Researcher: How does a binder grip a helical surface where leucines lie among charged and polar side chains? That is the problem posed by this site on the Dam-replacing protein HTH domain-containing protein from Moraxellaceae.

The target sequence is MAEQTDQQAEYLEMRGLDDQHYQGLILEYLRKFKQAKRADFEKLLIDKLPQILDEDQRRHRVRNLLQKMRRDGLVEAKGLTWYLKKS

The starting nanobody is QVKLQESGGGLVQPGGSLRLSCASSVPGLIIVEAGWYRQAPGKQRELVAGIALSGGTDYADSVKGRFTISRDDAKNTVFLQMNSLTTEDTAVYYCNALILYGSRLQEYWGQGTQVTVSS

The predicted pose of the binder on its target:
């Protein structure tokens, strides 16, 4: 971790760009199917998320994406079901 | 501000080919969905081809096998390769995209590019 100042900054930047891409796929899915459960997004992203992640890490990543998208006003949840937020 | 700019239109003989491009004015956006529409004089605007971020495509029956939509996400650009053109393909072609930029998801239209197929 010592020489990781540049590596850490690069990692976080790459993760941010990846997260925007994953958010795009989530939004595309909700445009097509109107609603989804978290498990649907996990299936959607299974081949797109880094293969080094285990199953728990993938679920955690999807949860974090959805919470950020909710905070940003892109999606909303009613119970366990997710929707595009009406503009 | 986000704008879409079409290019690649022009005059071509029947049987010829053209490649349309649609590029964003800013970097750092995600094109969630995009498509090409066309409008010939006296006709309603119609969907020609669409492409999703996941890679899925859809085509109008009149262009299947002749047109190919594609995208280059590194360049935020969508393409329409048009082969075996006929006079019935003469129209203004419009790019449309649903774009995620920052925390905002919005639809944009280009200004249109003229394609004329004539001897």
């Amino acid at each position: 971790m010592a020489e990781q100042t540049d590596q850490q900054a690069e990692y976080l930047e790459m993760r941010g760009l990846d997260d925007q891409h994953y958010q795009g796929l989530i939004l595309e899915y909700l445009r097509k199917f109107k609603q989804a459960k978290r498990a649907d997004f996990e299936k959607l992203l299974i081949d797109k998320l880094p293969q080094i992640l285990d199953e728990d890490q993938r679920r955690h990543r999807v949860r974090n994406l959805l919470q950020k998208m909710r905070r940003d006003g892109l999606v909303e949840a009613k119970g366990l079901t997710w929707y595009l937020k009406k503009s | 501000q986000v704008k879409l700019q079409e290019s690649g239109g022009g005059l071509v003989q029947p049987g010829g080919s053209l490649r349309l491009s649609c590029a964003s004015s800013v970097p750092g956006l995600i094109i969630v969905e995009a498509g090409w529409y066309r409008q010939a004089p006296g006709k309603q605007r119609e969907l020609v081809a669409g492409i999703a971020l996941s890679g899925g495509t859809d085509y109008a029956d009149s262009v299947k096998g002749r047109f190919t939509i594609s995208r280059d996400d590194a360049k935020n650009t969508v393409f329409l390769q048009m082969n075996s053109l006929t006079t019935e393909d003469t129209a203004v072609y419009y790019c449309n995209a649903l774009i995620l930029y920052g925390s905002r998801l919005q639809e944009y239209w280009g200004q249109g590019t003229q394609v004329t197929v004539s001897s």

Modeller: It has to cover the hydrophobic groups while leaving the polar ones a partner or access to water. All structures and binding effects here are computed, not measured. Numbering is sequential along each chain, with no antibody scheme.

Researcher: What does S54Y do in the binder's CDR2?

Modeller: The variant ranks far worse. Ser54 hydrogen-bonds to the target's Glu28 through both backbone and side chain, whereas the tyrosine variant has no reliable placement. The ring probably cannot fit where the small hydroxyl sits.

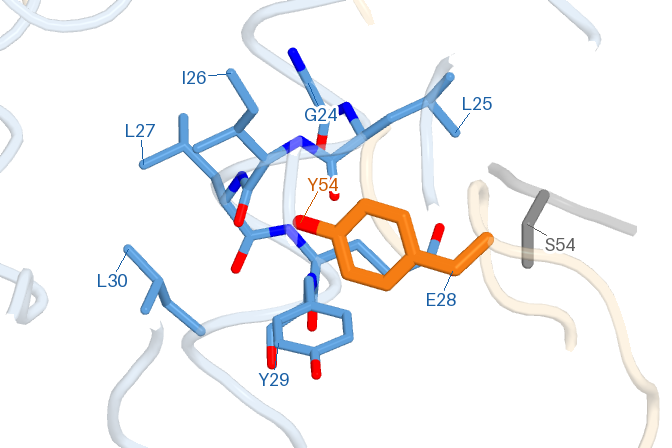
S54Y laid onto the earlier pose near target Glu28, with the old side chain gray, the new one orange and target residues blue. Each close-up shows one of several predicted models, with close polar atoms joined by dashes; only those that persist from model to model count as bonds in the text.

Researcher: And L53G, next door?

Modeller: Predicted affinity is far lower. Leu53 rests against the target's His21, Gly24 and Leu25, and its backbone hydrogen-bonds to Glu28. With glycine, the docking becomes uncertain. Target Gly24 leaves room on the helix for a side chain, and removing the leucine plausibly empties that space and loosens the loop.

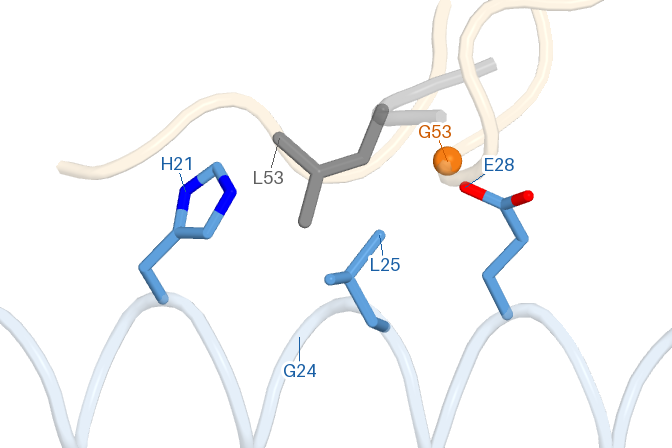
L53G laid onto the earlier pose, with target His21, Gly24, Leu25 and Glu28.

Researcher: What about S103G in CDR3?

Modeller: It ranks far better and becomes the template. Ser103 lies against the target's Asp72, while glycine only grazes Asp72 and Leu74. The loop may settle more comfortably, but the contacts don't explain the gain.

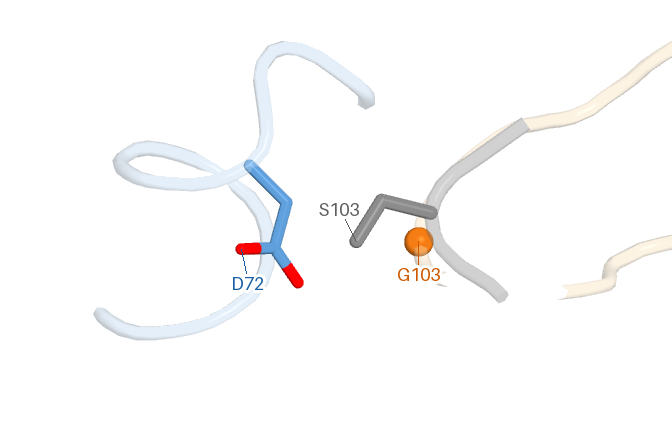
S103G beside target Asp72.

Researcher: How does the template take L29F, V32A and S54Y together?

Modeller: They are expected to hurt greatly, and no dependable complex emerges. In CDR1, Leu29 only brushes the target's Gln20, but Val32 covers Leu27 and Glu28, which alanine would do less fully. S54Y was already damaging alone, so the other mutations can't be judged.

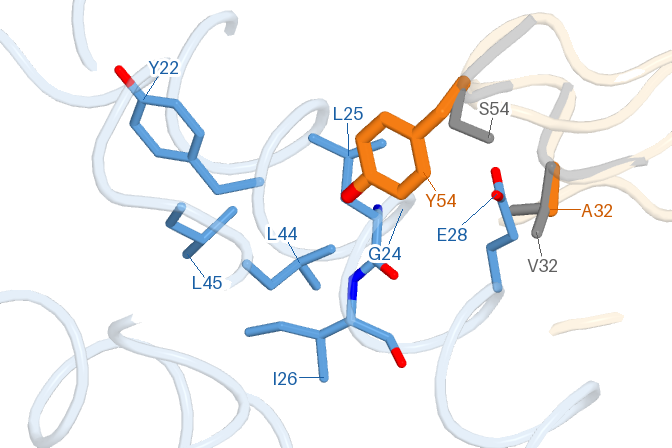
S54Y and V32A laid onto the earlier pose, with target residues including Gly24, Leu25 and Glu28.

Researcher: What happens with I30Q, V32S and L98W?

Modeller: This variant is predicted to bind far worse, with its position unresolved. In the template, Ile30 meets the target's Gln20 and His21, Val32 meets Leu27 and Glu28, and CDR3's Leu98 lies along Arg31. Making CDR1 more polar could weaken the packing, or tryptophan could crowd Arg31.

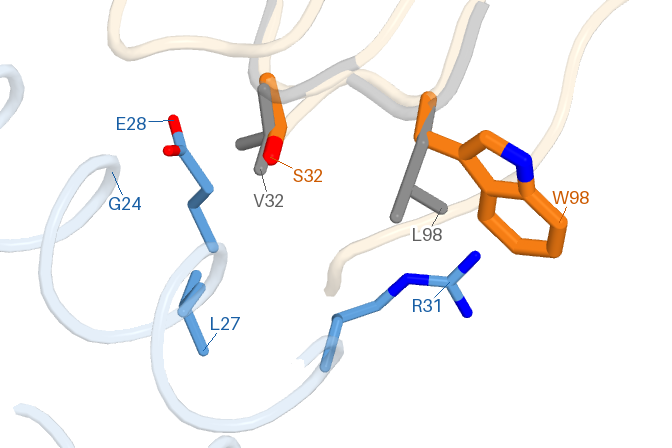
V32S and L98W laid onto the earlier pose, with target Gly24, Leu27, Glu28 and Arg31.

Researcher: And L29P with L105Q?

Modeller: The pair ranks far worse and yields no trustworthy pose. Glutamine would put an amide where CDR3's Leu105 shields the target's hydrophobic Leu27. Leu29 has little contact to lose, but proline might distort CDR1, so either mutation could be responsible.

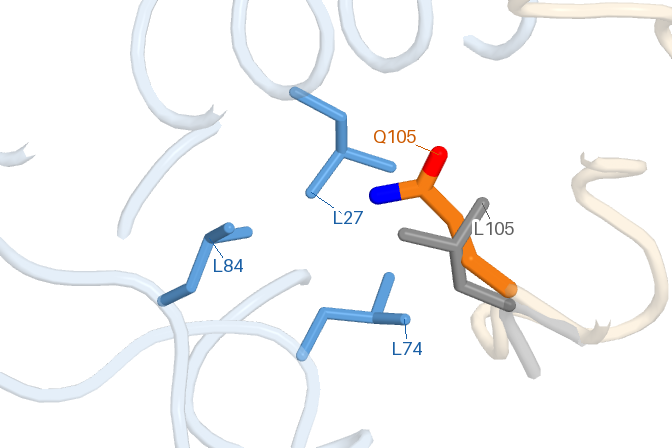
L105Q laid onto the earlier pose, with target Leu27, Leu74 and Leu84.

Researcher: What does S54I do?

Modeller: It is predicted to be severely damaging, leaving the binding mode uncertain. Isoleucine cannot replace serine's side-chain hydrogen bond to the target's Glu28. Together with the tyrosine result, this suggests the position needs a small side chain, ideally a hydrogen-bond donor.

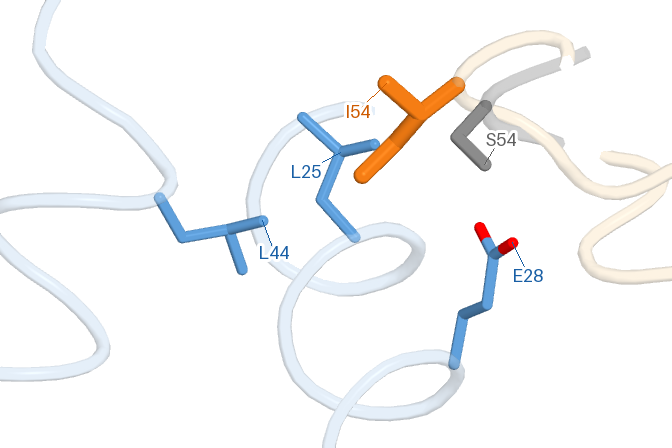
S54I with target Leu25, Glu28 and Leu44.

Researcher: How about A52L with G102R?

Modeller: Predicted affinity is higher, and both enter the template. Like the alanine before it, CDR2's Leu52 sits against the target's Glu28, perhaps covering more of its aliphatic stem. Neither glycine nor arginine at CDR3 position 102 makes lasting target contact, and the binder's Val32 loses its contact with Leu27. Neither mutation can be credited alone.

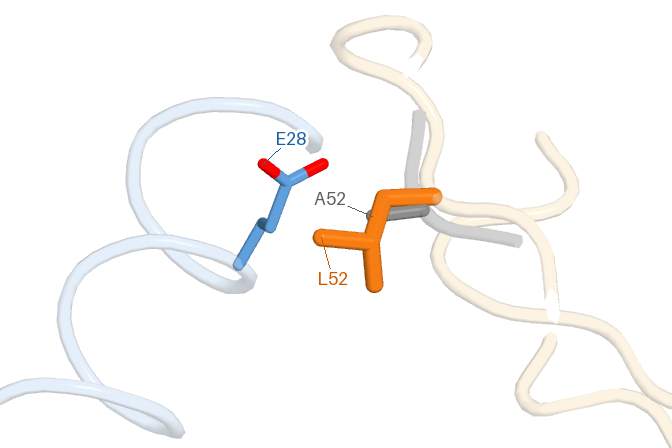
A52L beside target Glu28.

Researcher: What follows from I30V, L53G and L100Y?

Modeller: The variant ranks far worse and cannot be placed reliably. Valine trims Ile30 beside the target's Gln20 and His21, and tyrosine enlarges CDR3's Leu100 against Gln23, Leu27 and Leu74. But L53G, already damaging alone, could account for the whole loss.

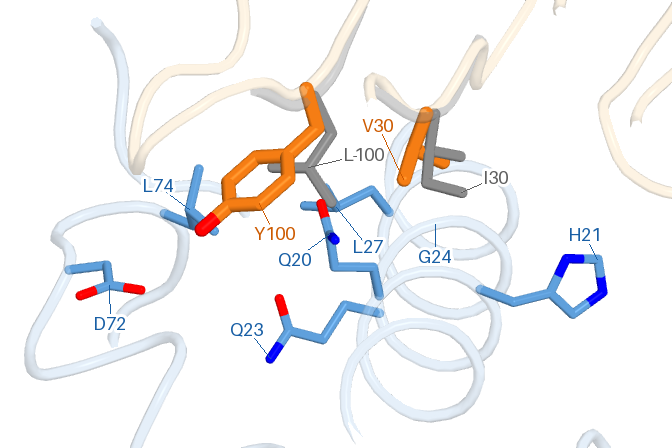
L100Y and I30V laid onto the earlier pose, with target residues including Gln20, His21, Leu27 and Leu74.

Researcher: And G28N, G56P and D58N?

Modeller: Together they are expected to help, and all are carried forward. In CDR1, Gly28 skims the target's Gln20, and Asn28 skims Leu17 too. CDR2 positions 56 and 58 have no persistent target contact before or after, while the binder's Val32 regains Leu27. Proline might steady CDR2, but these contacts don't identify the cause.

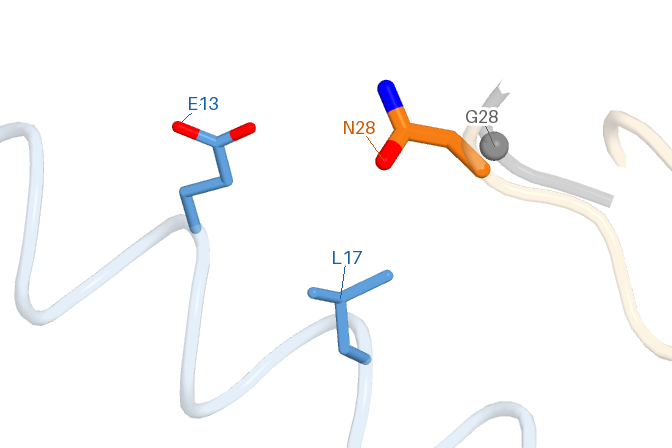
G28N near target Glu13 and Leu17.

Researcher: What about L98F with G103A?

Modeller: The pair is predicted to be tolerated, ranking about level, so the template stays. Phe98 lies along the target's Arg31 as leucine does, and Ala103 meets Asp72 more fully than glycine. There seems to be room for both, with no net benefit.

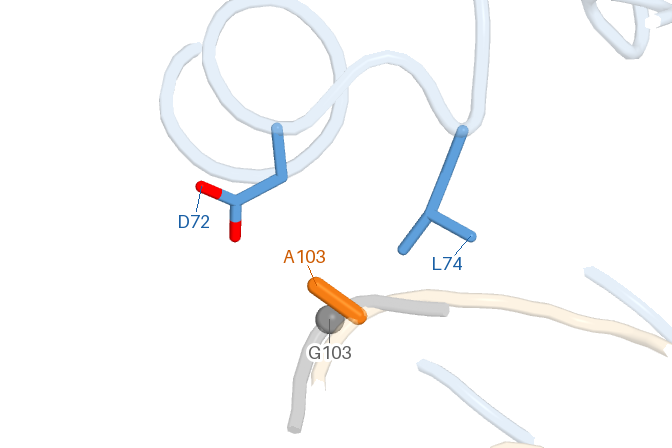
G103A near target Asp72 and Leu74.

Researcher: How do L53I and L100F fare?

Modeller: They are predicted to bind far worse. Ile53 keeps the target's His21, Gly24 and Leu25 and the backbone hydrogen bond to Glu28, and now also leans on Glu28. Phe100 keeps Gln23, Leu27 and Leu74. However, the binder's Val32 loses Leu27. That also happened in a variant that improved, so it is an incomplete explanation. Isoleucine's earlier branching or phenylalanine's ring may fit poorly despite touching the same partners.

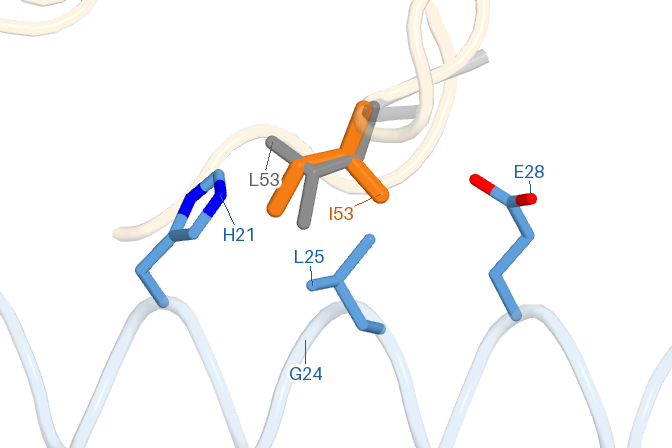
L53I with target His21, Gly24, Leu25 and Glu28.

Researcher: And L52Y with L53D?

Modeller: Predicted affinity falls sharply, and no convincing complex forms. Aspartate would bring negative charge to Leu53's largely nonpolar seat, close to the target's acidic Glu28. Tyrosine might also be too large for Leu52's place against Glu28.

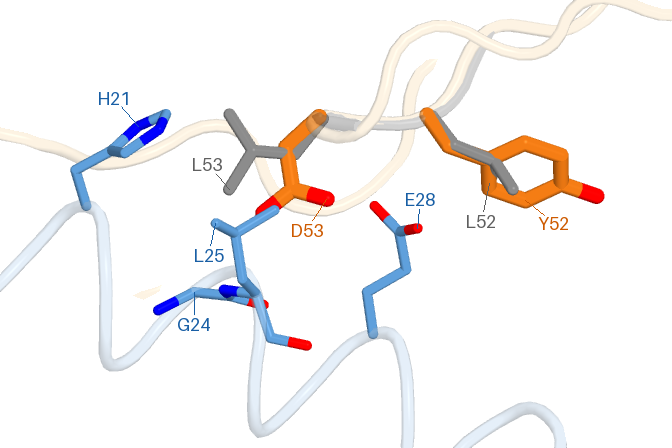
L53D and L52Y laid onto the earlier pose, with target His21, Gly24, Leu25 and Glu28.

Researcher: What do V32Y, L52R and G103S do?

Modeller: They rank far worse, and the nanobody docks differently. Tyr32 leaves the target's Leu27 and Glu28 to lie on Gln20 and hydrogen-bond to Gln23. Arg52 has no steady partner, despite a charge that could complement Glu28. Ser103 moves from near Asp72 to hydrogen-bond with His21 and Glu28. These new bonds apparently don't repay the loss of the original fit.

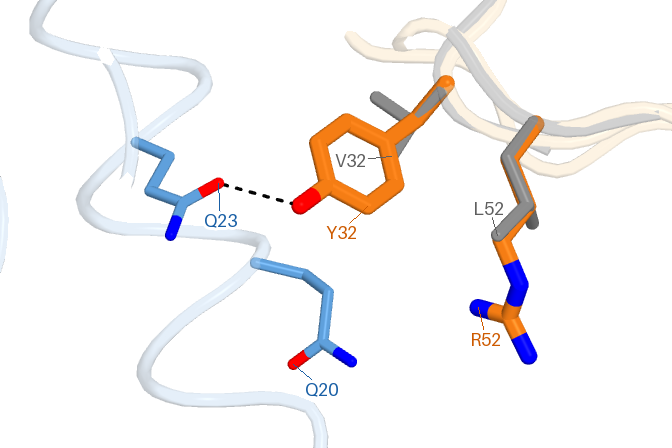
V32Y and L52R, with the old binder laid onto the new pose near target Gln20 and Gln23.

Researcher: How about V32G with L98Y?

Modeller: The combination is expected to hurt badly, and its pose is undetermined. Glycine removes Val32's cover over the target's Leu27 and Glu28, while tyrosine adds a ring and hydroxyl beside Arg31. Since a variant containing Phe98 was tolerated, I suspect the missing valine, though the hydroxyl could matter too.

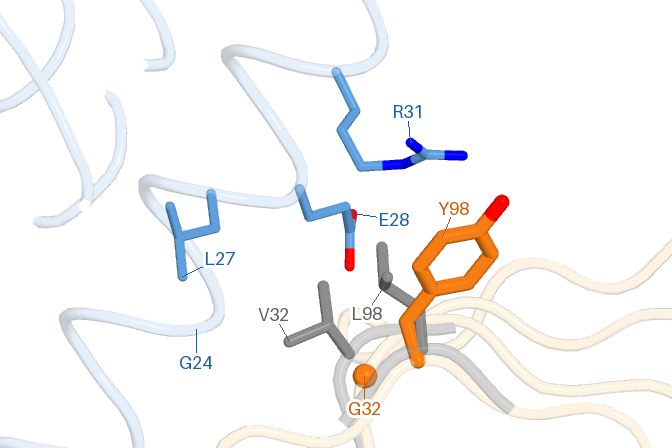
L98Y and V32G laid onto the earlier pose, with target Gly24, Leu27, Glu28 and Arg31.

Researcher: What does G103S do on its own?

Modeller: It ranks about the same, so the template keeps glycine. Serine turns a glancing contact into packing and a hydrogen bond with the target's Asp72, while the binder's Glu33 loses its packing against Arg31. Glycine's large earlier advantage therefore seems to depend on the surrounding sequence. The result also points to V32Y, L52R or both as the trouble in the variant that docked differently.

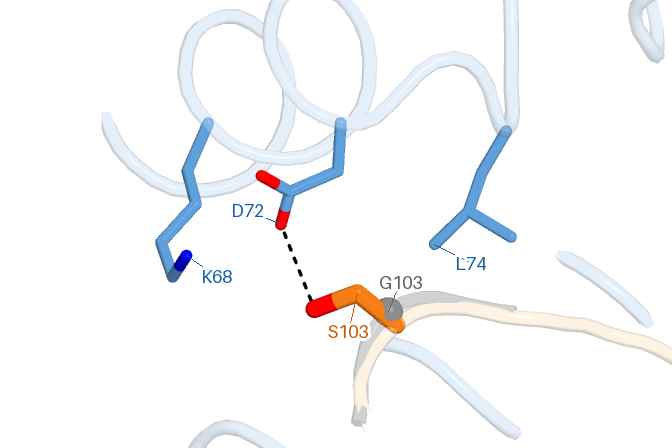
G103S with target Lys68, Asp72 and Leu74.

Researcher: Which design is best overall?

Modeller: The template carrying G28N, A52L, G56P, D58N, G102R and S103G. It ranks far better than the start, and its interface is predicted with confidence.

Its sequence is QVKLQESGGGLVQPGGSLRLSCASSVPNLIIVEAGWYRQAPGKQRELVAGILLSGPTNYADSVKGRFTISRDDAKNTVFLQMNSLTTEDTAVYYCNALILYRGRLQEYWGQGTQVTVSS

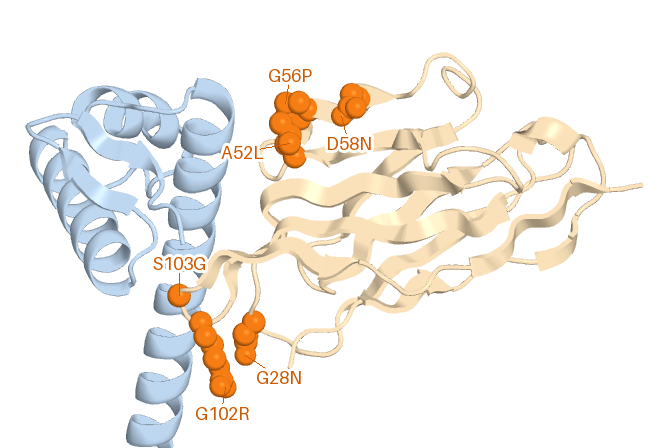
The final complex, with the target pale blue, the binder pale orange and side chains that differ from the start as orange spheres.

Researcher: So what does this target want from a binder?

Modeller: The predictions favor aliphatic cover along the helix, with polar partners for its charges. The clearest evidence supports the binder's Leu53 over target His21, Gly24 and Leu25, and a small hydroxyl at binder position 54 bonding to Glu28.

Around them, the favored design places Ile30 on the target's Gln20 and His21, Val32, Leu100 and Leu105 around Leu27, and Leu52 on Glu28, though these positions changed only in combinations. The target's Arg31 takes a salt bridge from Glu33, which was never varied, and packing from leucine or phenylalanine at 98. Near Asp72, glycine, alanine and serine all appear acceptable at binder position 103 in the final context.

The predictions argue against removing the side chain at 53 or putting a bulky one at 54. More tentatively, they disfavor making the aliphatic contacts polar or charged, resizing Val32, and putting a ring at 100.